Researcher: The starting design is a nanobody against holo-[acyl-carrier-protein] synthase from a Gammaproteobacteria bacterium, with both chains numbered sequentially.

Target: MKILGTGIDIVEISRIAKSYERFSENFASKILHDDELIELKNSIDKVSFLAKRFAVKEAFSKALGTGIRDNVHWCKMYVRHDEKGKPILKFTDEFAQEILAEKLDVHISISDEKKYVVAQALIIEKAT

Starting design: EVQLVESGGGLVQAGGSLRLSCVASGITVRTAFLAWYRQPPGNERDWVATITPDSIYYADSVKGRFTVSRDNAKNTLYLQMNSLEPEDTATYYCWDFWEDIWGQGTLVTVSS

Here is the predicted structure of the unmutated complex.
Amino acid sequence: MKILGTGIDIVEISRIAKSYERFSENFASKILHDDELIELKNSIDKVSFLAKRFAVKEAFSKALGTGIRDNVHWCKMYVRHDEKGKPILKFTDEFAQEILAEKLDVHISISDEKKYVVAQALIIEKAT
Amino acid sequence: EVQLVESGGGLVQAGGSLRLSCVASGITVRTAFLAWYRQPPGNERDWVATITPDSIYYADSVKGRFTVSRDNAKNTLYLQMNSLEPEDTATYYCWDFWEDIWGQGTLVTVSS
């Protein structure tokens, strides 16, 4: 097992709030996968939801670095939660195929306060 | 006020090269989230490349041929386009993610 990269991102929630207030669903569609857009519609705190998704996708992009991936897009990732509420980063079919082919195991963590969201990503090469 | 101004478009033969510029004001290119898009005649706007403070991303159709860079002293984003093909013919726009501001565009025509 080998650590291939780590990434961390911090996002000021008010920056997300300003863009969402101006552009609403058009702004959200720049960050969110289609499944997450549906989830956003049902969310109580849409700005916090968006900030968490932006932060984790940026943390993952940083963890990749230029040596692993050249074509990361925010909309090709989405977050799910396991039975205990742990966030898990998932990818679209073509990106998922790249992740599987490279034998990558991706771990994320998200934390927030009133003004900020912090997210971390850890990318591990799976043992075979 | 944020403004983005593209330039450097023109007519070029297939296999040729061209460098586009996007001069920014009201934002700092070093720390911005900027992208190049292109709109072929009669078609929708397509993503070409994105540059963030930490990373650069390219569409599959331009990888290895196009390079994004910036000159912080001139507050300018560049798109170096090599090995141009007729299908690269489009109006090229630069775009700022956070402000959602587009430039006016610069036309690139690649003749066969």

How does it sit?

Modeller: Its CDR3 loop lies against target helices, with Phe97 and Trp98 on a largely hydrophobic patch around the target's Phe54. Phe33 in CDR1 meets the same patch, while CDR2 and the framework add polar contacts. Every structure and binding effect here is computed, not measured.

Researcher: What does Y57H/W95Y do? The binder's Tyr57 hydrogen-bonds to the target's Ser61, and its Trp95 rests against Lys30.

Modeller: Predicted binding is reduced, and no reliable pose emerges. Both rings shrink, so they may no longer reach their partners, though either substitution could be responsible.

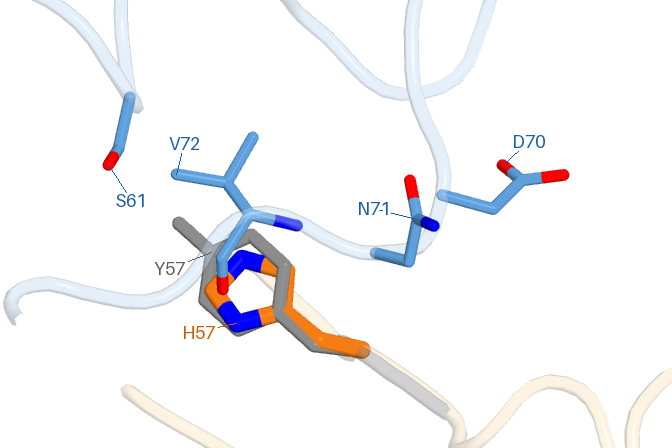
Y57H overlaid on the earlier pose near target Ser61 and Asp70, with the old side chain gray, the new one orange and target residues blue. The close-ups each come from a single predicted structure, whose polar contacts are dashed; the text counts only contacts that most of the models share.

Researcher: And Y58F/F97E? Binder Tyr58 grazes the target's Asp70 and Asn71, while Phe97 nestles against Phe27, Ile31 and Phe54.

Modeller: This design is predicted to bind much more weakly, and its placement is uncertain. Burying a carboxylate among hydrophobic side chains is costly, which makes Glu97 the likelier cause.

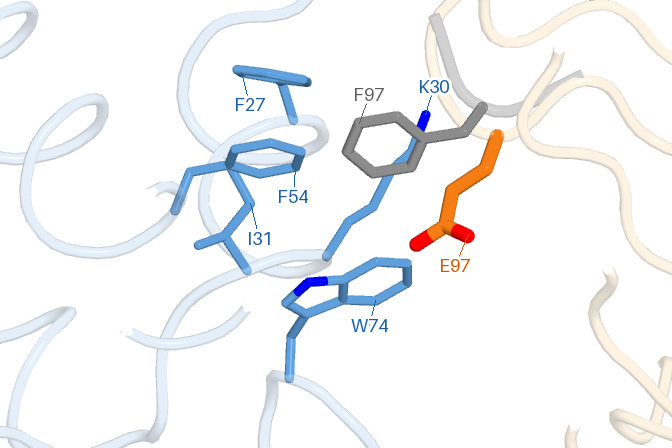
F97E overlaid on the earlier pose, with target Phe27, Ile31 and Phe54.

Researcher: D54S/F97Y keeps a ring in that patch, and replaces the binder's Asp54, which forms a salt bridge with the target's Lys62.

Modeller: Predicted affinity decreases sharply, with no dependable pose. Serine cannot supply the charge, and tyrosine's hydroxyl may lack room or a partner in the patch.

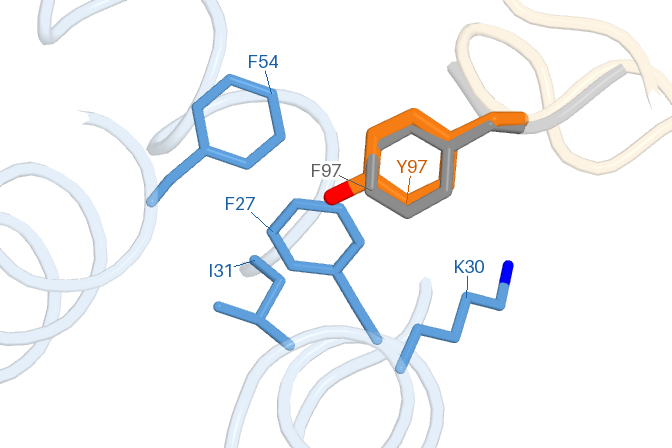
F97Y overlaid on the earlier pose beside target Phe27, Ile31 and Phe54.

Researcher: How about Y57F/D100E? Binder Tyr57 has its bond to the target's Ser61, and Asp100 lies against Phe23.

Modeller: It is predicted to bind more weakly, and the complex is poorly defined. Phenylalanine lacks the hydrogen-bonding hydroxyl, but the longer acid at 100 could also contribute.

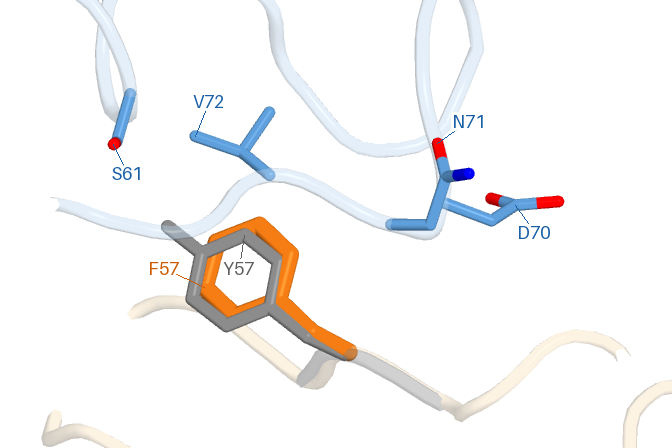
Y57F overlaid on the earlier pose near target Ser61 and Asn71.

Researcher: F97M/W98Q changes both neighboring rings. Besides Phe97's contacts, the binder's Trp98 covers the target's Arg15, Ile16 and Phe54, and its backbone hydrogen-bonds to Ser19.

Modeller: Predicted binding is greatly reduced, with no convincing arrangement of the chains. Flexible methionine and polar glutamine probably cannot replace the broad packing of those rings.

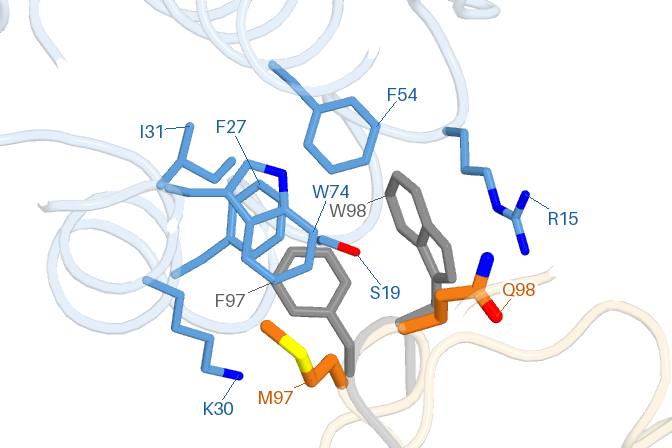
F97M/W98Q overlaid on the earlier pose, with target Arg15, Ser19, Phe27 and Phe54.

Researcher: What about D54S/D100P, at the binder residues touching the target's Lys62 and Phe23?

Modeller: Predicted affinity decreases, and the pose is unreliable. Serine again gives up the salt bridge, while proline removes another charge and may distort the CDR3 backbone.

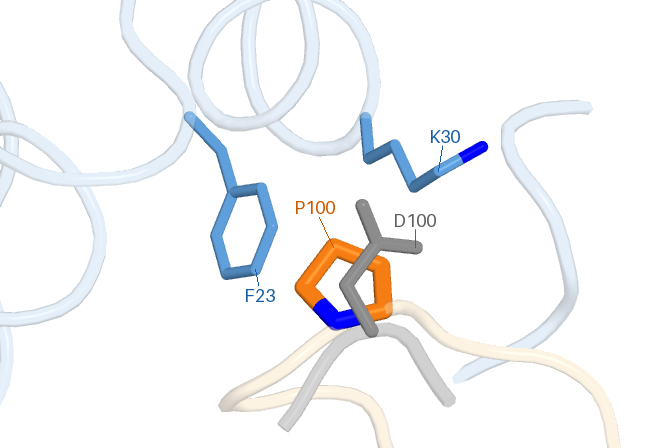
D100P with target Phe23 and Lys30.

Researcher: F33L/F97L puts leucine at both positions. Binder Phe33 contacts the target's Phe54, Glu58 and Trp74, and Phe97 shares Phe54.

Modeller: The design is predicted to bind more weakly, without settling into a clear position. Leucine is hydrophobic but smaller and not flat, so shape may matter here too.

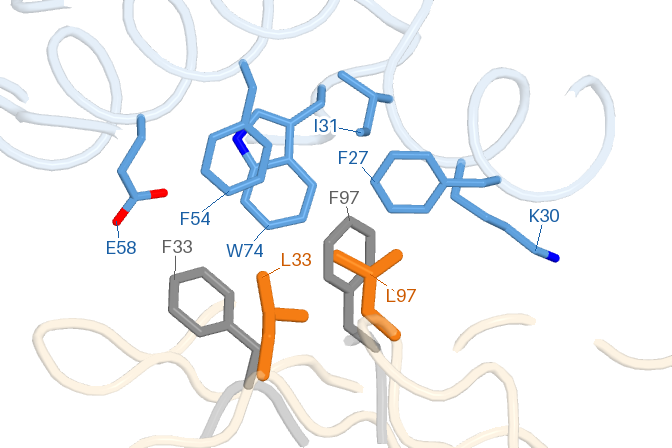
F33L/F97L among target Phe27, Phe54, Glu58 and Trp74.

Researcher: And W95H/W98Y? Those binder tryptophans lie on the target's Lys30 and on Arg15, Ile16 and Phe54, respectively.

Modeller: Predicted binding is essentially unchanged, but the nanobody sits differently. His95 has no lasting contact, while Tyr98 hydrogen-bonds to the target's Lys30 backbone and leans on Phe54 and Trp74. The new arrangement may compensate, so this doesn't show that tyrosine suits the original site. The starting design remains the current lead.

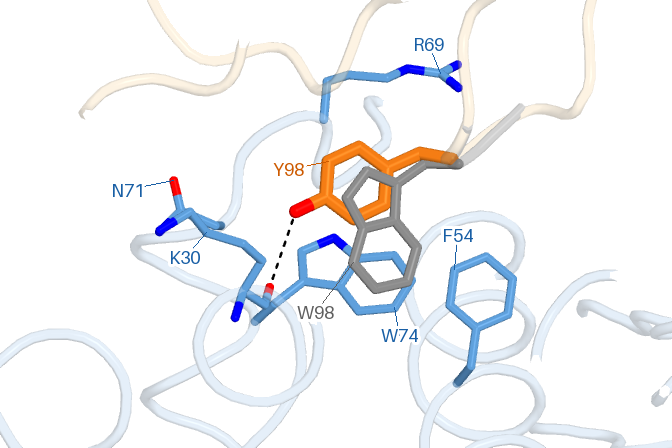
W98Y with the old binder overlaid on the new pose, near target Lys30, Phe54 and Trp74.

Researcher: A32S/P53E alters a binder residue each in CDR1 and CDR2, neither in steady contact with the target. What happens?

Modeller: Predicted binding is improved, and this becomes the current lead. Neither Ser32 nor Glu53 makes a stable contact, so direct interactions don't explain the gain. An effect on loop shape is possible.

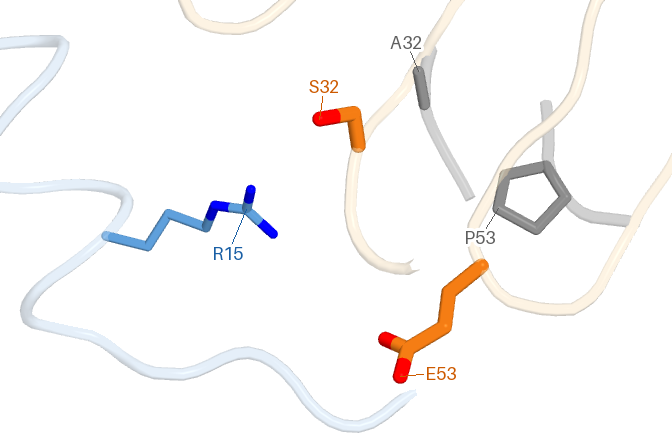
A32S/P53E with target Arg15.

Researcher: With those carried forward, what of T50D/S55T? Binder Thr50 has no persistent contact, and Ser55 only brushes the target's Lys62.

Modeller: Predicted affinity decreases, and the pose becomes doubtful. The old contacts offer little explanation, though an added charge or branched side chain might disturb CDR2.

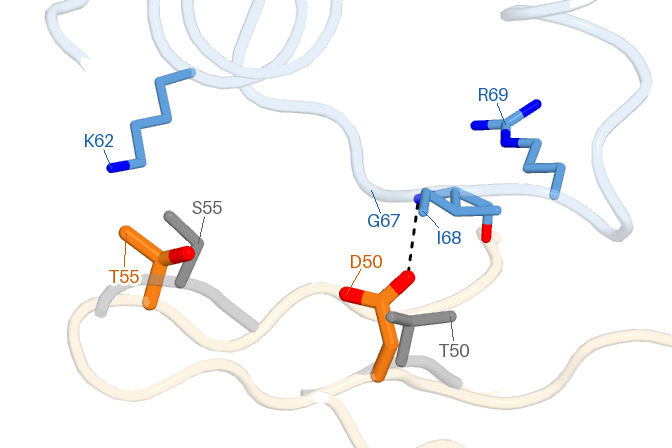
T50D/S55T near target Lys62, Ile68 and Arg69.

Researcher: In the current lead, binder Thr31 hydrogen-bonds through its backbone to the target's Arg15, and Thr52 just reaches Glu58. How does T31R/T52S fare?

Modeller: Predicted affinity stays about level, so neither substitution is kept. Arg31 retains the backbone bond, although it brings a like charge near Arg15, and Ser52 still skims Glu58. A backbone contact plausibly tolerates some side-chain variation.

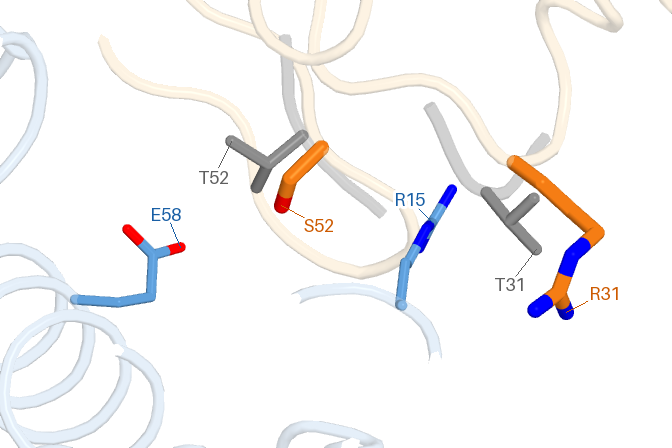
T31R/T52S with target Arg15 and Glu58.

Researcher: T31I/F97M changes that same threonine, along with binder Phe97, which now also contacts the target's Lys30 and hydrogen-bonds to it through the backbone.

Modeller: It is predicted to bind far more weakly, with no trustworthy pose. Since position 31 accepted arginine, losing the ring at 97 seems the likelier cause, though isoleucine isn't cleared.

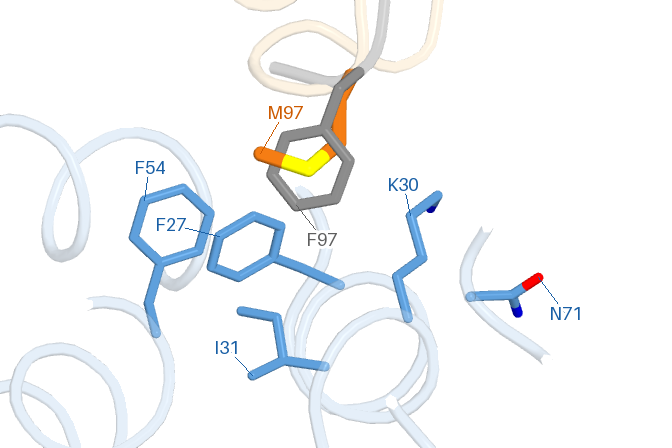
F97M with target Phe27, Lys30, Ile31 and Phe54.

Researcher: F33W/F97L enlarges one binder ring and removes another. Phe33 now sits on the target's Phe54 and Trp74, with Phe97 in its usual patch.

Modeller: Predicted binding is strongly reduced, and the placement is unclear. Leucine probably fills the patch poorly, and tryptophan may add crowding.

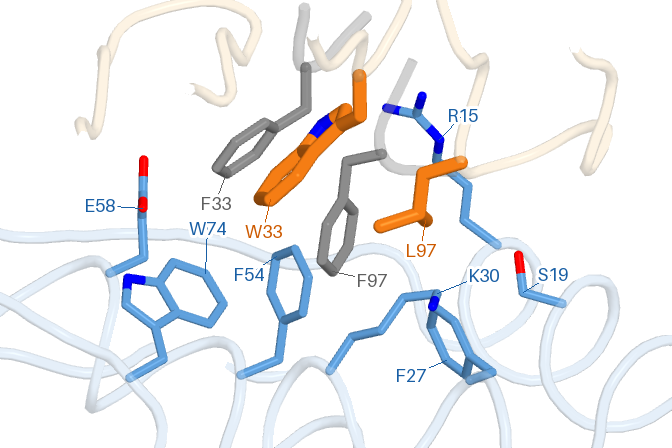
F33W/F97L among target Phe27, Phe54, Glu58 and Trp74.

Researcher: And F33R/E99D? It replaces that same binder Phe33 and shortens Glu99, which is salt-bridged to the target's Arg22.

Modeller: This design is predicted to bind much more tightly and becomes the current lead. Arg33 forms salt bridges with the target's Glu58 and Asp70 while still lying against Trp74, and Asp99 keeps the bridge to Arg22. Arginine can both pack on a ring and pair with acids, which leucine and tryptophan cannot. That is the likely source of the gain, although Asp99 may share the credit.

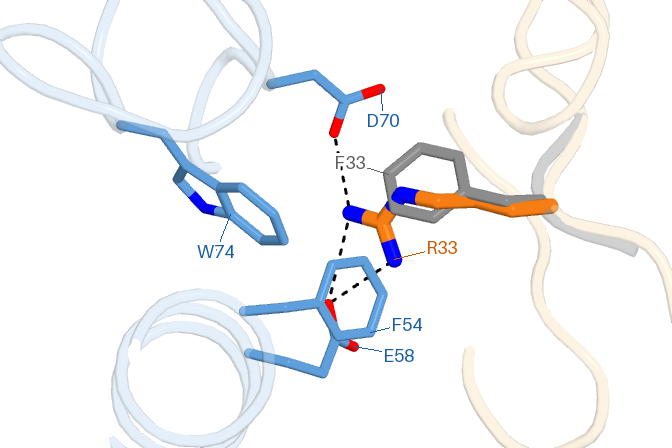
F33R with target Phe54, Glu58, Asp70 and Trp74.

Researcher: From that lead, what does F97I/D99T do to the binder residues facing the target's hydrophobic patch and Arg22?

Modeller: Predicted affinity decreases steeply, and no firm pose is found. Threonine cannot form the salt bridge, and branched isoleucine probably fits the patch less well than a flat ring.

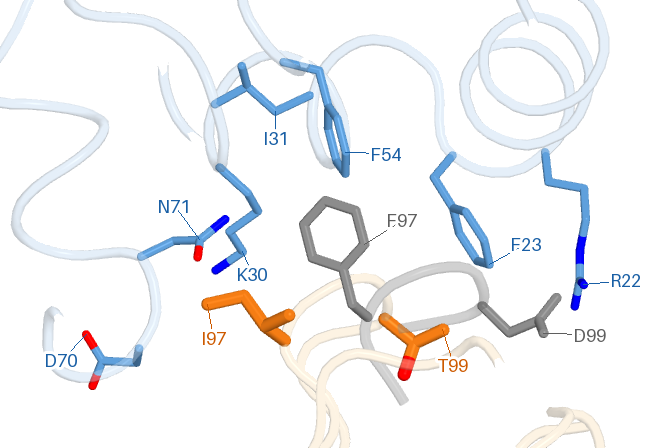
F97I/D99T near target Arg22, Ile31 and Phe54.

Researcher: What about W98F/D99R? Binder Trp98 now spans the target's Arg15, Ile16, Phe27 and Phe54, and Asp99 pairs with Arg22.

Modeller: Predicted binding is heavily reduced, leaving the orientation unresolved. Arg99 would put a positive charge opposite Arg22, and the smaller ring at 98 may cover less surface.

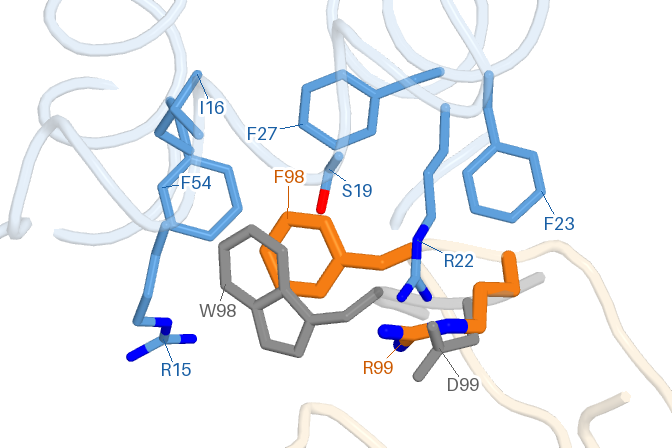
W98F/D99R with target Arg15, Ile16, Arg22 and Phe54.

Researcher: D54N/F97R swaps the binder's partner for target Lys62 for an amide and puts arginine at the Phe27, Ile31 and Phe54 patch. How does it do?

Modeller: It is predicted to bind much more weakly, without a credible pose. Asparagine loses the charge pairing. Unlike position 33, position 97 contacts no acid in the current lead, so arginine's charge probably goes unsatisfied.

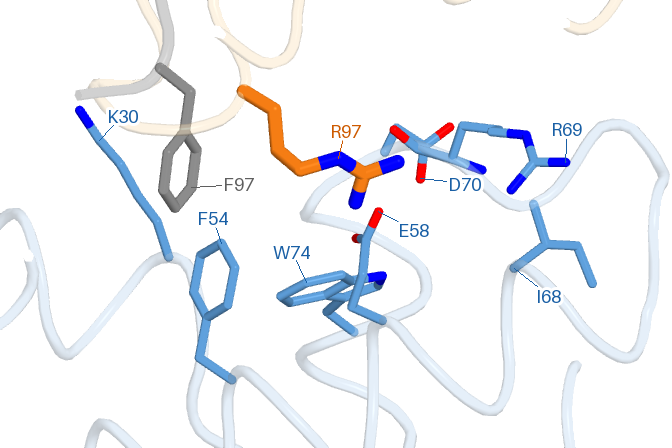
F97R with target Lys30, Phe54, Glu58 and Trp74.

Researcher: And Y58F/D100K? Binder Tyr58 now has a backbone-to-backbone hydrogen bond with Gly67 in a target loop, and Asp100 lightly touches Lys30.

Modeller: Predicted affinity decreases greatly, and the modelled complex is uncertain. Phenylalanine could keep a backbone bond, so repulsion between Lys100 and the target's Lys30 is a plausible cause. Y58F has never appeared alone, though, and may contribute.

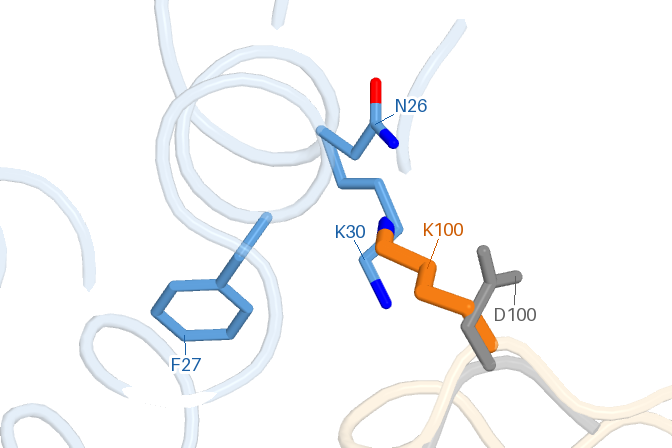
D100K overlaid on the earlier pose near target Asn26, Phe27 and Lys30.

Researcher: How does S55G/D100E compare? Binder Ser55 and Asp100 make only glancing contact with the target's Lys62 and Lys30, respectively.

Modeller: It is predicted to bind far more weakly. Glu100 gains a salt bridge with the target's Lys30 and lies against it and Phe23, but Gly55 has no steady contact. Elsewhere, binder Tyr57 loses the current lead's hydrogen bond to Glu58 and its packing on Ser61. Glycine may loosen CDR2, or the longer acid may shift the binder, at a cost exceeding the new bridge's value.

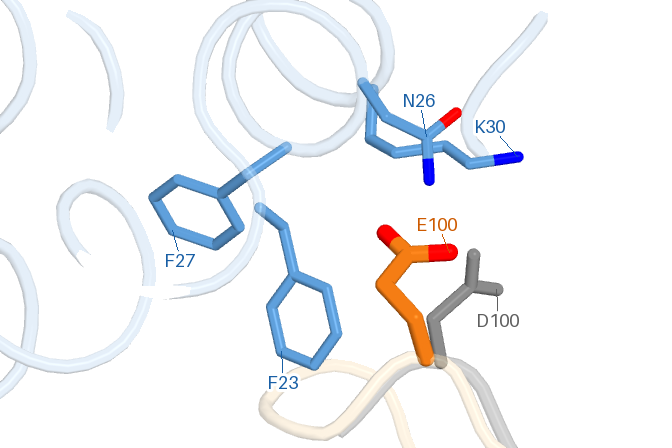
D100E with target Phe23, Phe27 and Lys30.

Researcher: Which design is best overall?

Modeller: The one carrying A32S/F33R/P53E/E99D. It is predicted to bind much more tightly than the start, with moderate confidence in its interface.

Final design: EVQLVESGGGLVQAGGSLRLSCVASGITVRTSRLAWYRQPPGNERDWVATITEDSIYYADSVKGRFTVSRDNAKNTLYLQMNSLEPEDTATYYCWDFWDDIWGQGTLVTVSS

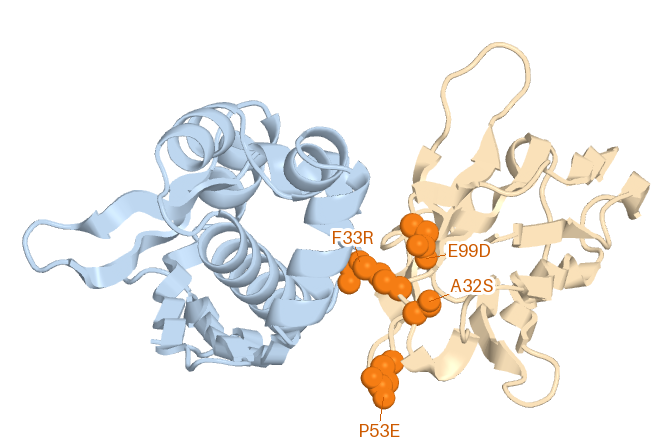
The whole final complex, with the target pale blue, the binder pale orange and side chains that differ from the start as orange spheres.

Researcher: What does this target want from a binder?

Modeller: The predictions favor an aromatic center with matched charges around it. Binder Phe97 and Trp98 cover the target's Ile16, Phe27, Ile31 and Phe54 between them, with Trp95 on Lys30. Arginine at 33 pairs with the target's Glu58 and Asp70 beside Trp74, and acids at 54 and 99 meet Lys62 and Arg22. Binder Tyr57 offers a hydrogen bond to Glu58, framework Trp47 rests on the target's Gly67 to Arg69 loop, and the binder's backbone at 31 and 58 bonds to Arg15 and Gly67. Ser32 and Glu53 are favored together, for reasons the contacts leave open.

The predictions argue most consistently against replacing Phe97, even with tyrosine or another hydrophobic residue. They also disfavor removing the acids at 54 and 99, changing Tyr57 or Asp100, and adding a salt bridge at the expense of existing contacts. Because every substitution comes paired with another, these preferences for individual positions remain inferences.